Tuning a minibinder against a Bacteriovorax DUF1415 protein

The starting design is a 71-residue minibinder with three helices, set against a DUF1415 domain-containing protein from an unclassified Bacteriovorax.

Target sequence: MDKKLSPLELSKYWLEEVVIGLNLCPFARIPYQNGLVRLIENETTLESDQLSFFLDELEYLQQTPAASLSTTLIVFSNDTNDFEDFNDFVGLCEDMLIESDLEEHFQLVAFHPHFVFEDKDSLHRSNWVGRSPFPTIHILRNAEIEIALASYTDLIGISARNEGNLLSLSDQEFNKIFYYLK

Starting binder: MIKEEIKELYEAIVKLFKRYRLSKSRYFRKQKDTLEELYEYVENNDLSEEELEEVLQAIKKVLYRRAKFLY

A model of the two together, with the target as the first chain:
Amino acid sequence: MDKKLSPLELSKYWLEEVVIGLNLCPFARIPYQNGLVRLIENETTLESDQLSFFLDELEYLQQTPAASLSTTLIVFSNDTNDFEDFNDFVGLCEDMLIESDLEEHFQLVAFHPHFVFEDKDSLHRSNWVGRSPFPTIHILRNAEIEIALASYTDLIGISARNEGNLLSLSDQEFNKIFYYLK
Amino acid sequence: MIKEEIKELYEAIVKLFKRYRLSKSRYFRKQKDTLEELYEYVENNDLSEEELEEVLQAIKKVLYRRAKFLY
């Protein structure tokens, strides 16, 4: 385990070893294996700069063919907002999808080091499904999500399976995999 | 039956909306309103099997537009 990973290297570790490695996201593996995932860092801290950066990345994704770029993850490496405040910022970004008439084509998934489900204690392992090294916005193409999920027989069961996978880890495995959340 | 499948899917998605800490965005509100309108339409009308299949696909689309529920 490398203690001096850059924010992008740490986020790449998270994507490879947590999201894909624990099979938490049914639509991440193939785009990642094909080199179609854009992982990009925003070092700014001012909300207006972060919103501008998000809008630029959304436009780039919109103008780039899906065969060349499937999805984008924006890593906010210097953002110190708690999960609730970051979630509100993501809500602003979602409202911009609506204002731009892009909600039919794109959606956002938020990740945060302190992600918590409404119905879970903050220490419950199910929360680790969403705990990235840094606040992160994943911009997804709706058409690709629909294709990826078309073959799934139990869409509703995915969340429960992810919780089970996390709970099945030994304490040693869990602490090793999630070392970045200490 | 399609109508029973609609009810089961609706109830499951409602539980997922309660499980996640949702932003205050219009995006979530539109999805939730769309889901409720679709289910009310099924409850308040005598729909054909073709119409029920259309509603089922629309409800699935609400779920597809909420990829976070699938983590």

The binder's first loop and second helix lie along an acidic stretch of the target, from Glu94 to Glu103, while its Arg19 and Arg21 reach target Glu118. Its third helix and tail meet greasier target residues, including Phe27, Leu149 and Leu155. All structures and effects here come from computation, with no experimental confirmation. Mutations are always in the binder, and each trial is compared with the parent sequence, the best so far.

The first trial puts glutamine in place of Ala12, which touches target Ile156, and isoleucine in place of Arg26, which pairs with target Asp95 and Glu99. Swap these in and the binder is predicted to bind much like the parent. Gln12 keeps its contact, and Ile26 packs on target Asp95 and Ile98, perhaps offsetting the lost salt bridges.

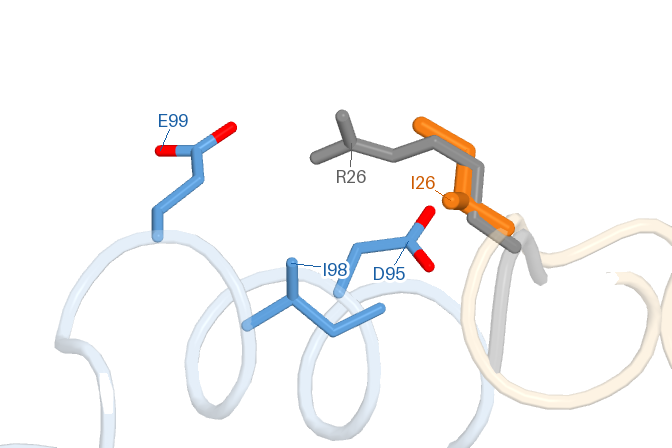
Isoleucine in place of Arg26 beside target Asp95, Ile98 and Glu99, with the old side chain gray, the new orange and the target blue. The close-ups each come from a single predicted structure, whose polar contacts are dashed; the text counts only contacts that most of the models share.

Next, valine in place of Arg21 and aspartate in place of Lys30 are examined, replacing the partners of target Glu118 and Glu103. Predicted binding is diminished. Both salt bridges vanish, and Val21 no longer reaches target Val116. Removing positive charge probably suits this acidic surface poorly.

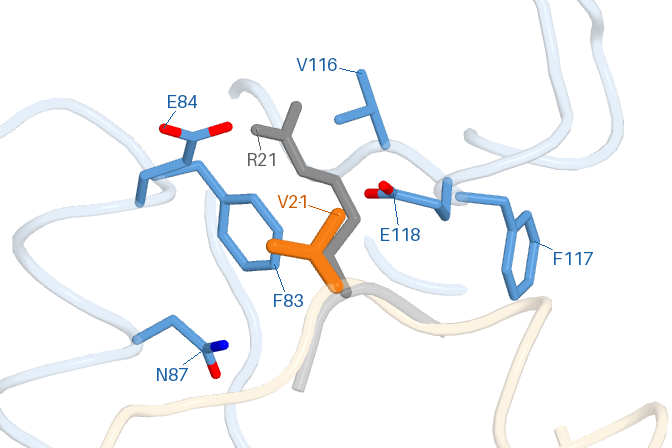
Valine in place of Arg21 near target Phe83, Val116 and Glu118.

Ser23 hydrogen-bonds to target Glu94, while Val62 has no steady contact. Grafting histidine in place of Ser23 and isoleucine in place of Val62 onto the parent leaves its predicted grip about unchanged. His23 preserves the hydrogen bond, which may be enough, and Ile62 finds no partner.

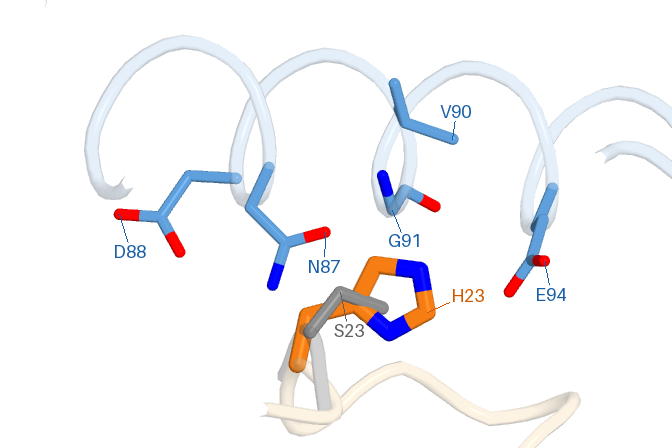
Histidine in place of Ser23 near target Asn87 and Glu94.

Tyr27 rests on target Glu94, Ile98 and Glu103, and Arg65 pairs with target Glu104. Swap in phenylalanine and serine, respectively, and the binder ends up weaker in the prediction. Phe27 keeps the packing and adds target Leu97, but Ser65 gives up the salt bridge and contact with target Asn142, the likelier cost.

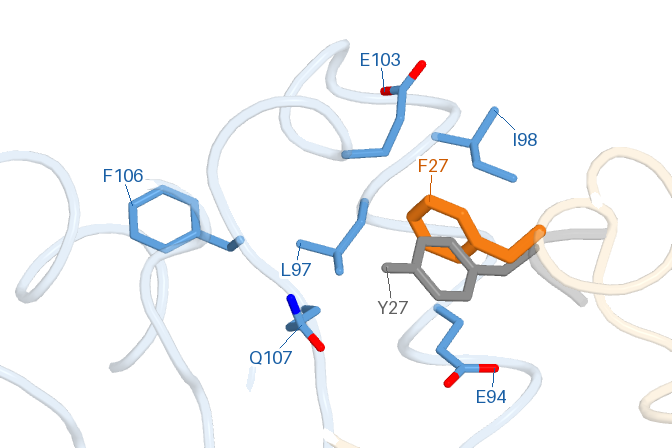
Phenylalanine in place of Tyr27 among target Glu94, Leu97, Ile98 and Glu103.

The fifth trial examines serine in place of Tyr27 and arginine in place of Ala67, which sits against target Phe27. Computed binding falls. Ser27 only grazes the target, while Arg67 lies against target Cys25, Val109 and Ile145. Losing the ring could be responsible, as could placing a charge among nonpolar groups.

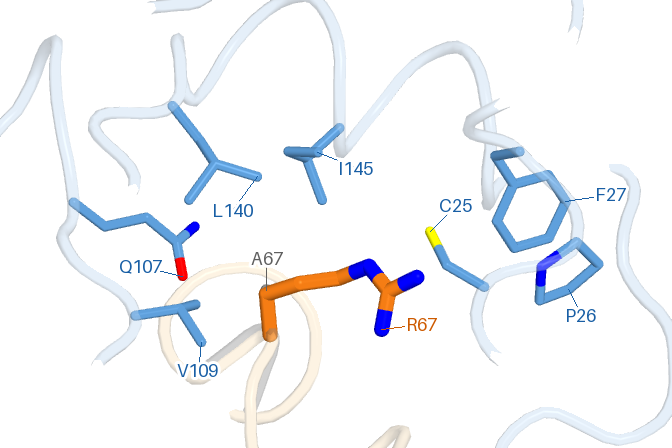
Arginine in place of Ala67 near target Cys25, Phe27, Val109 and Ile145.

Tyr64 covers target Glu146, Leu149 and Leu155, next to the binder's salt-bridging Arg65. Grafting on methionine in place of Tyr64 and histidine in place of Arg65 leaves the modelled grip much the same. Met64 covers the same patch, and His65 hydrogen-bonds to target Glu146, possibly compensating for the lost bridge.

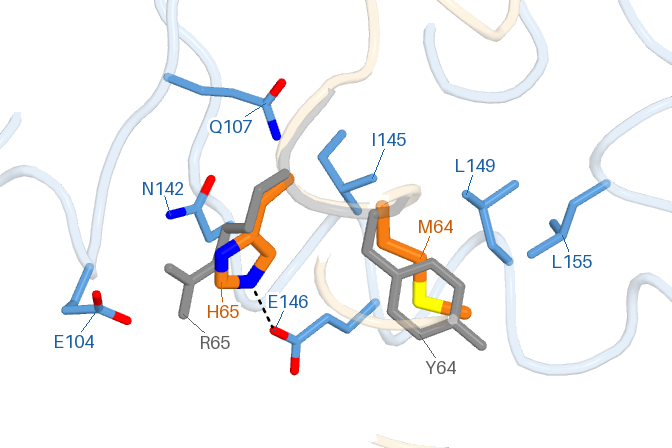
Methionine in place of Tyr64 and histidine in place of Arg65 near target Glu104, Glu146 and Leu149.

Now glycine goes in place of Ala12, beside target Ile156, and arginine in place of Thr34, which has no steady contact. Swap these in and the binder is predicted to be stronger, so both are carried forward. Gly12 scarcely meets Ile156 and Arg34 has no partner, though binder Ser25 now packs on target Glu94. The contacts do not really explain the gain.

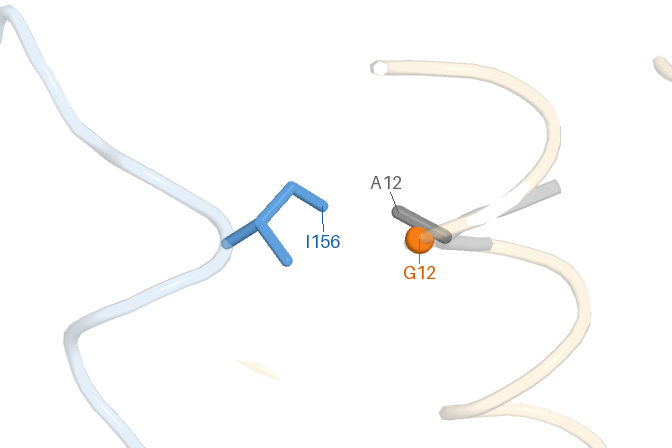
Glycine in place of Ala12 beside target Ile156.

Here histidine in place of Tyr20 and asparagine in place of Arg66 are examined. The tyrosine packs on target Phe115 and Phe117, while the arginine, in this parent, only brushes target Glu94 and Gln107. Predicted binding is enhanced, and both join the parent sequence. His20 keeps only Phe117 and Asn66 grazes Gln107, leaving the benefit unexplained and neither mutation singled out.

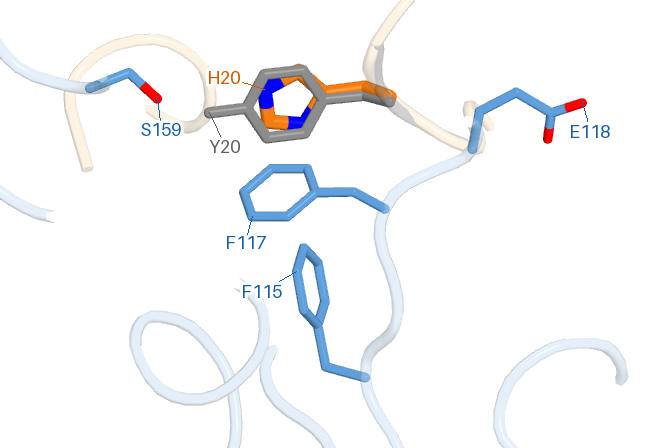
Histidine in place of Tyr20 near target Phe115 and Phe117.

His20 rests on target Phe117, and Ser23 still bonds to target Glu94. Grafting on asparagine in place of His20 and tryptophan in place of Ser23 loosens the predicted grip. Both contacts disappear, along with binder Arg19's salt bridges to target Asp119 and Glu163. The loop may need a ring at 20, or lack room for tryptophan at 23.

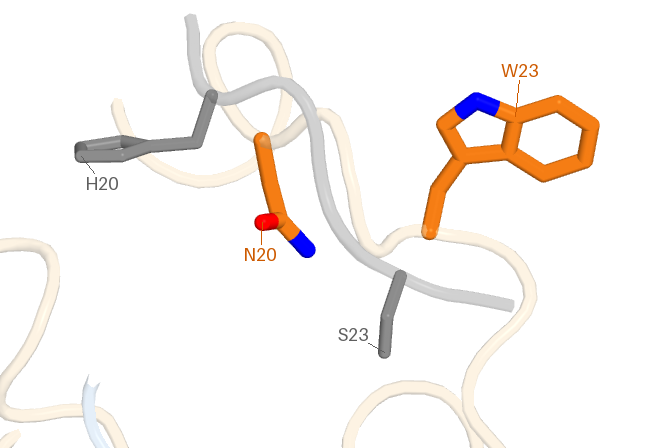
Tryptophan in place of Ser23 and asparagine in place of His20, with the old binder laid onto the new pose.

The tenth trial puts glutamine in place of Tyr64, over target Leu149 and Leu155, and phenylalanine in place of Leu70, against target Phe27 and Ile158. With these swapped in, expected binding matches the parent's. Gln64 lets go of both leucines and Phe70 picks them up, so loss and gain may cancel.

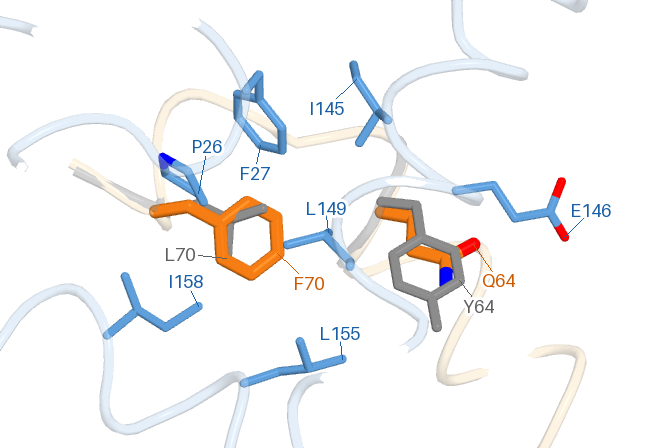
Phenylalanine in place of Leu70 and glutamine in place of Tyr64 near target Phe27, Leu149 and Leu155.

Aspartate in place of Glu8, which has no steady partner, is examined with isoleucine in place of Leu9, which touches target Ile156. Modelled binding is essentially unaffected. Both changes are conservative, and Ile9 makes the same contact.

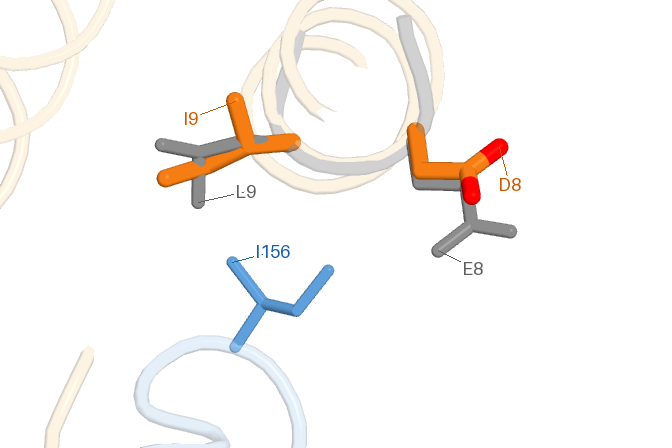
Isoleucine in place of Leu9 and aspartate in place of Glu8, with target Ile156.

Tyr64 lies on the target's leucine patch and Lys68 on target Val109. Grafting on phenylalanine and arginine, respectively, leaves the computed grip about where it was. Phe64 keeps the packing and adds target Ile145, suggesting the hydroxyl is dispensable. Arg68 gains a salt bridge to target Glu94 without evident net benefit.

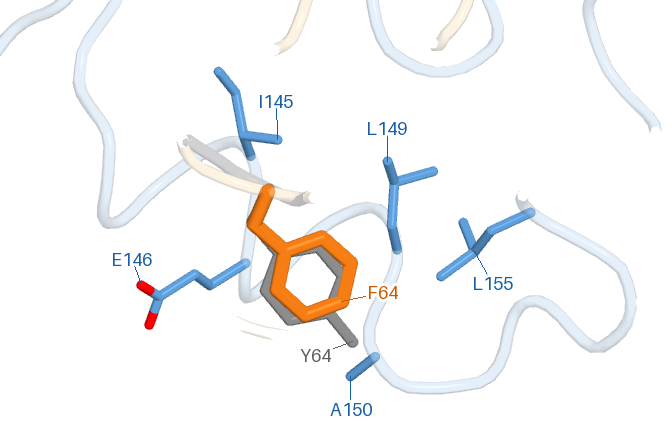
Phenylalanine in place of Tyr64 near target Ile145, Leu149 and Leu155.

Phe69 skims target Ser159, whereas Tyr71 nestles among target Cys25, Phe27, Phe111 and Val129. Swap in aspartate in place of Phe69 and leucine in place of Tyr71, and the predicted binding is weaker. Asp69 has no steady contact, and of that pocket Leu71 keeps only Cys25, probably underfilling it. Binder Arg19 also loses its salt bridges.

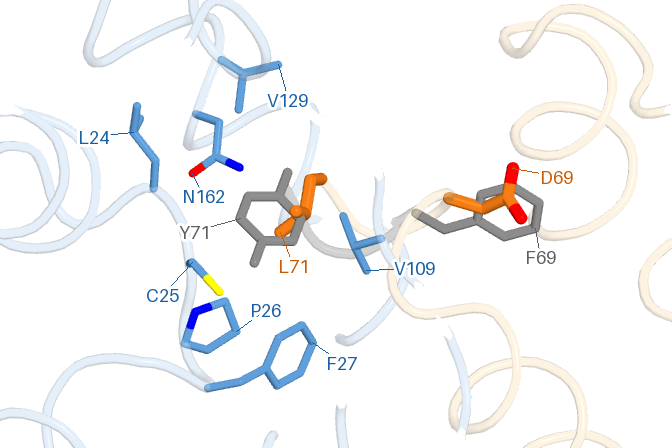
Leucine in place of Tyr71 and aspartate in place of Phe69 near target Cys25, Phe27 and Val129.

Here phenylalanine in place of Arg21, the partner of target Glu118, is examined with lysine in place of Tyr27, which leans on target Glu103. Predicted binding drops. Phe21 packs much as arginine did but loses the salt bridge and a backbone hydrogen bond to target Asn87, while Lys27 makes only glancing contacts. Either could matter, as could binder Arg19's salt bridges breaking again.

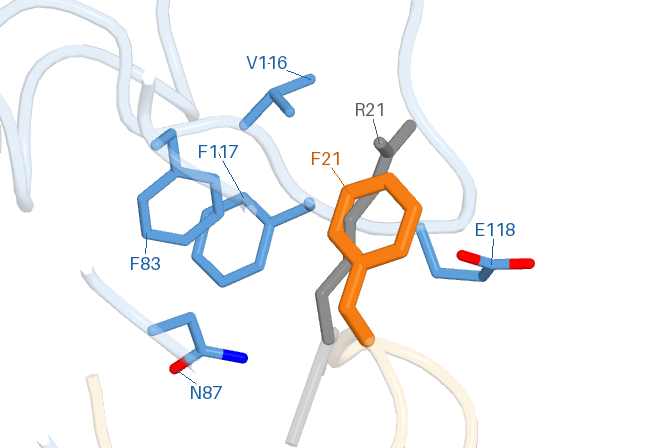
Phenylalanine in place of Arg21 near target Phe83, Val116 and Glu118.

Lys61 just reaches target Glu146, and Arg65 pairs with target Glu104. Grafting on arginine in place of Lys61 and phenylalanine in place of Arg65 loosens the modelled grip. Arg61 gains a bridge to Glu146, but Phe65 can only pack on Glu104. Given the serine and histidine results, position 65 seems to favor a side chain that bonds to a nearby glutamate.

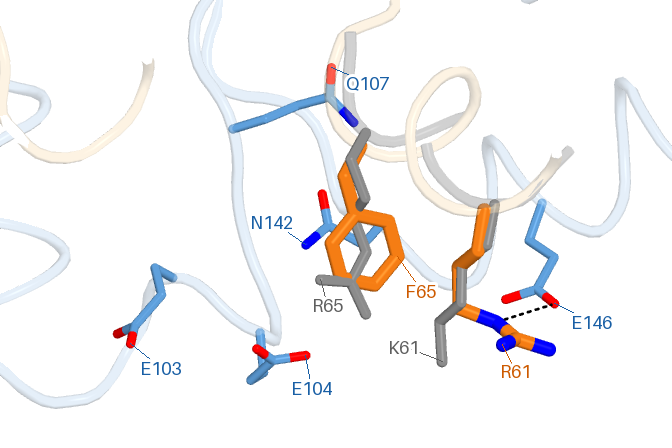
Phenylalanine in place of Arg65 and arginine in place of Lys61 near target Glu104 and Glu146.

Proline goes in place of Ser23, which bonds to target Glu94, and arginine in place of Lys68, on target Val109. Swap these in and the binder is predicted to be far weaker. It docks differently, with Pro23 on target Phe83 and Phe115 and Arg68 pairing with target Glu146. Since Arg68 was tolerated earlier, suspicion falls on proline, which stiffens the loop and cannot donate a hydrogen bond.

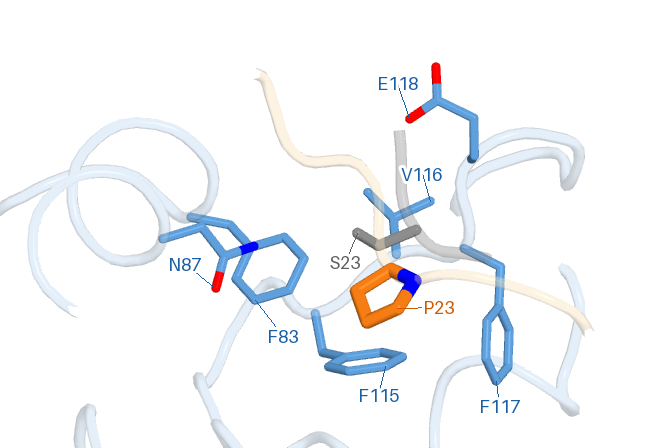
Proline in place of Ser23 near target Phe83 and Phe115, with the old binder laid onto the new pose.

Lysine is examined in place of both Arg26, which meets target Ile98 and Glu99, and Asn66, which grazes target Gln107. Computed binding is greatly diminished. Lys26 loses Ile98 and Glu99, Lys66 bridges to target Glu94, and binder Arg19 parts from target Glu163. Unlike the earlier isoleucine, Lys26 offers no packing on Ile98 in return, though this hardly explains so large a fall.

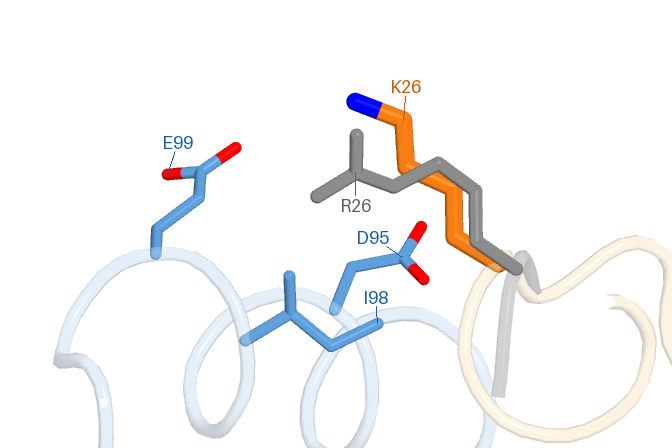
Lysine in place of Arg26 beside target Asp95, Ile98 and Glu99.

The best design carries Gly12, His20, Arg34 and Asn66. It is predicted to bind far better than the start, with a confidently modelled interface.

Final binder: MIKEEIKELYEGIVKLFKRHRLSKSRYFRKQKDRLEELYEYVENNDLSEEELEEVLQAIKKVLYRNAKFLY

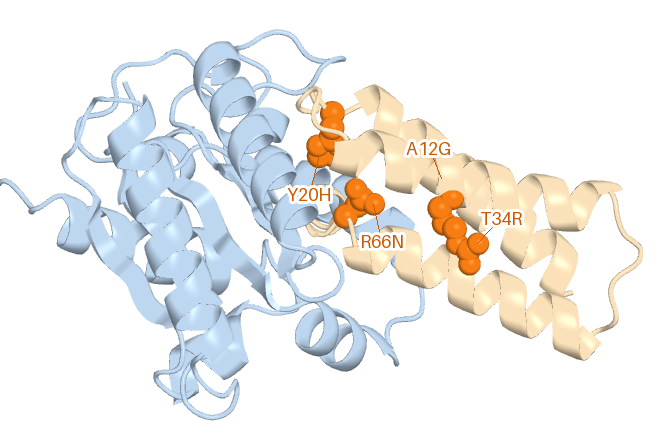
The final complex, with the target pale blue, the binder pale orange and the changed side chains as orange spheres.

The predictions favor a binder that combines well-placed polar groups with a hydrophobic tail. On the acidic side, they favor Arg21 against target Glu118, Lys30 against target Glu103, a modest hydrogen-bond donor at 23 for target Glu94, and arginine or histidine at 65. Binder Arg19 is never mutated, but its bridge to target Glu163 is lost in many weaker designs. Rings seem to suit binder positions 20 and 27. In the tail, the predictions favor Tyr71 in its pocket and nonpolar bulk at 64 or 70 over the target's leucines.

They disfavor proline or tryptophan at 23, uncharged replacements at 21, arginine at 67 and the lysine pair at 26 and 66, and an extra salt bridge is no guarantee of improvement. Because every mutation came with a companion, these preferences remain inferences.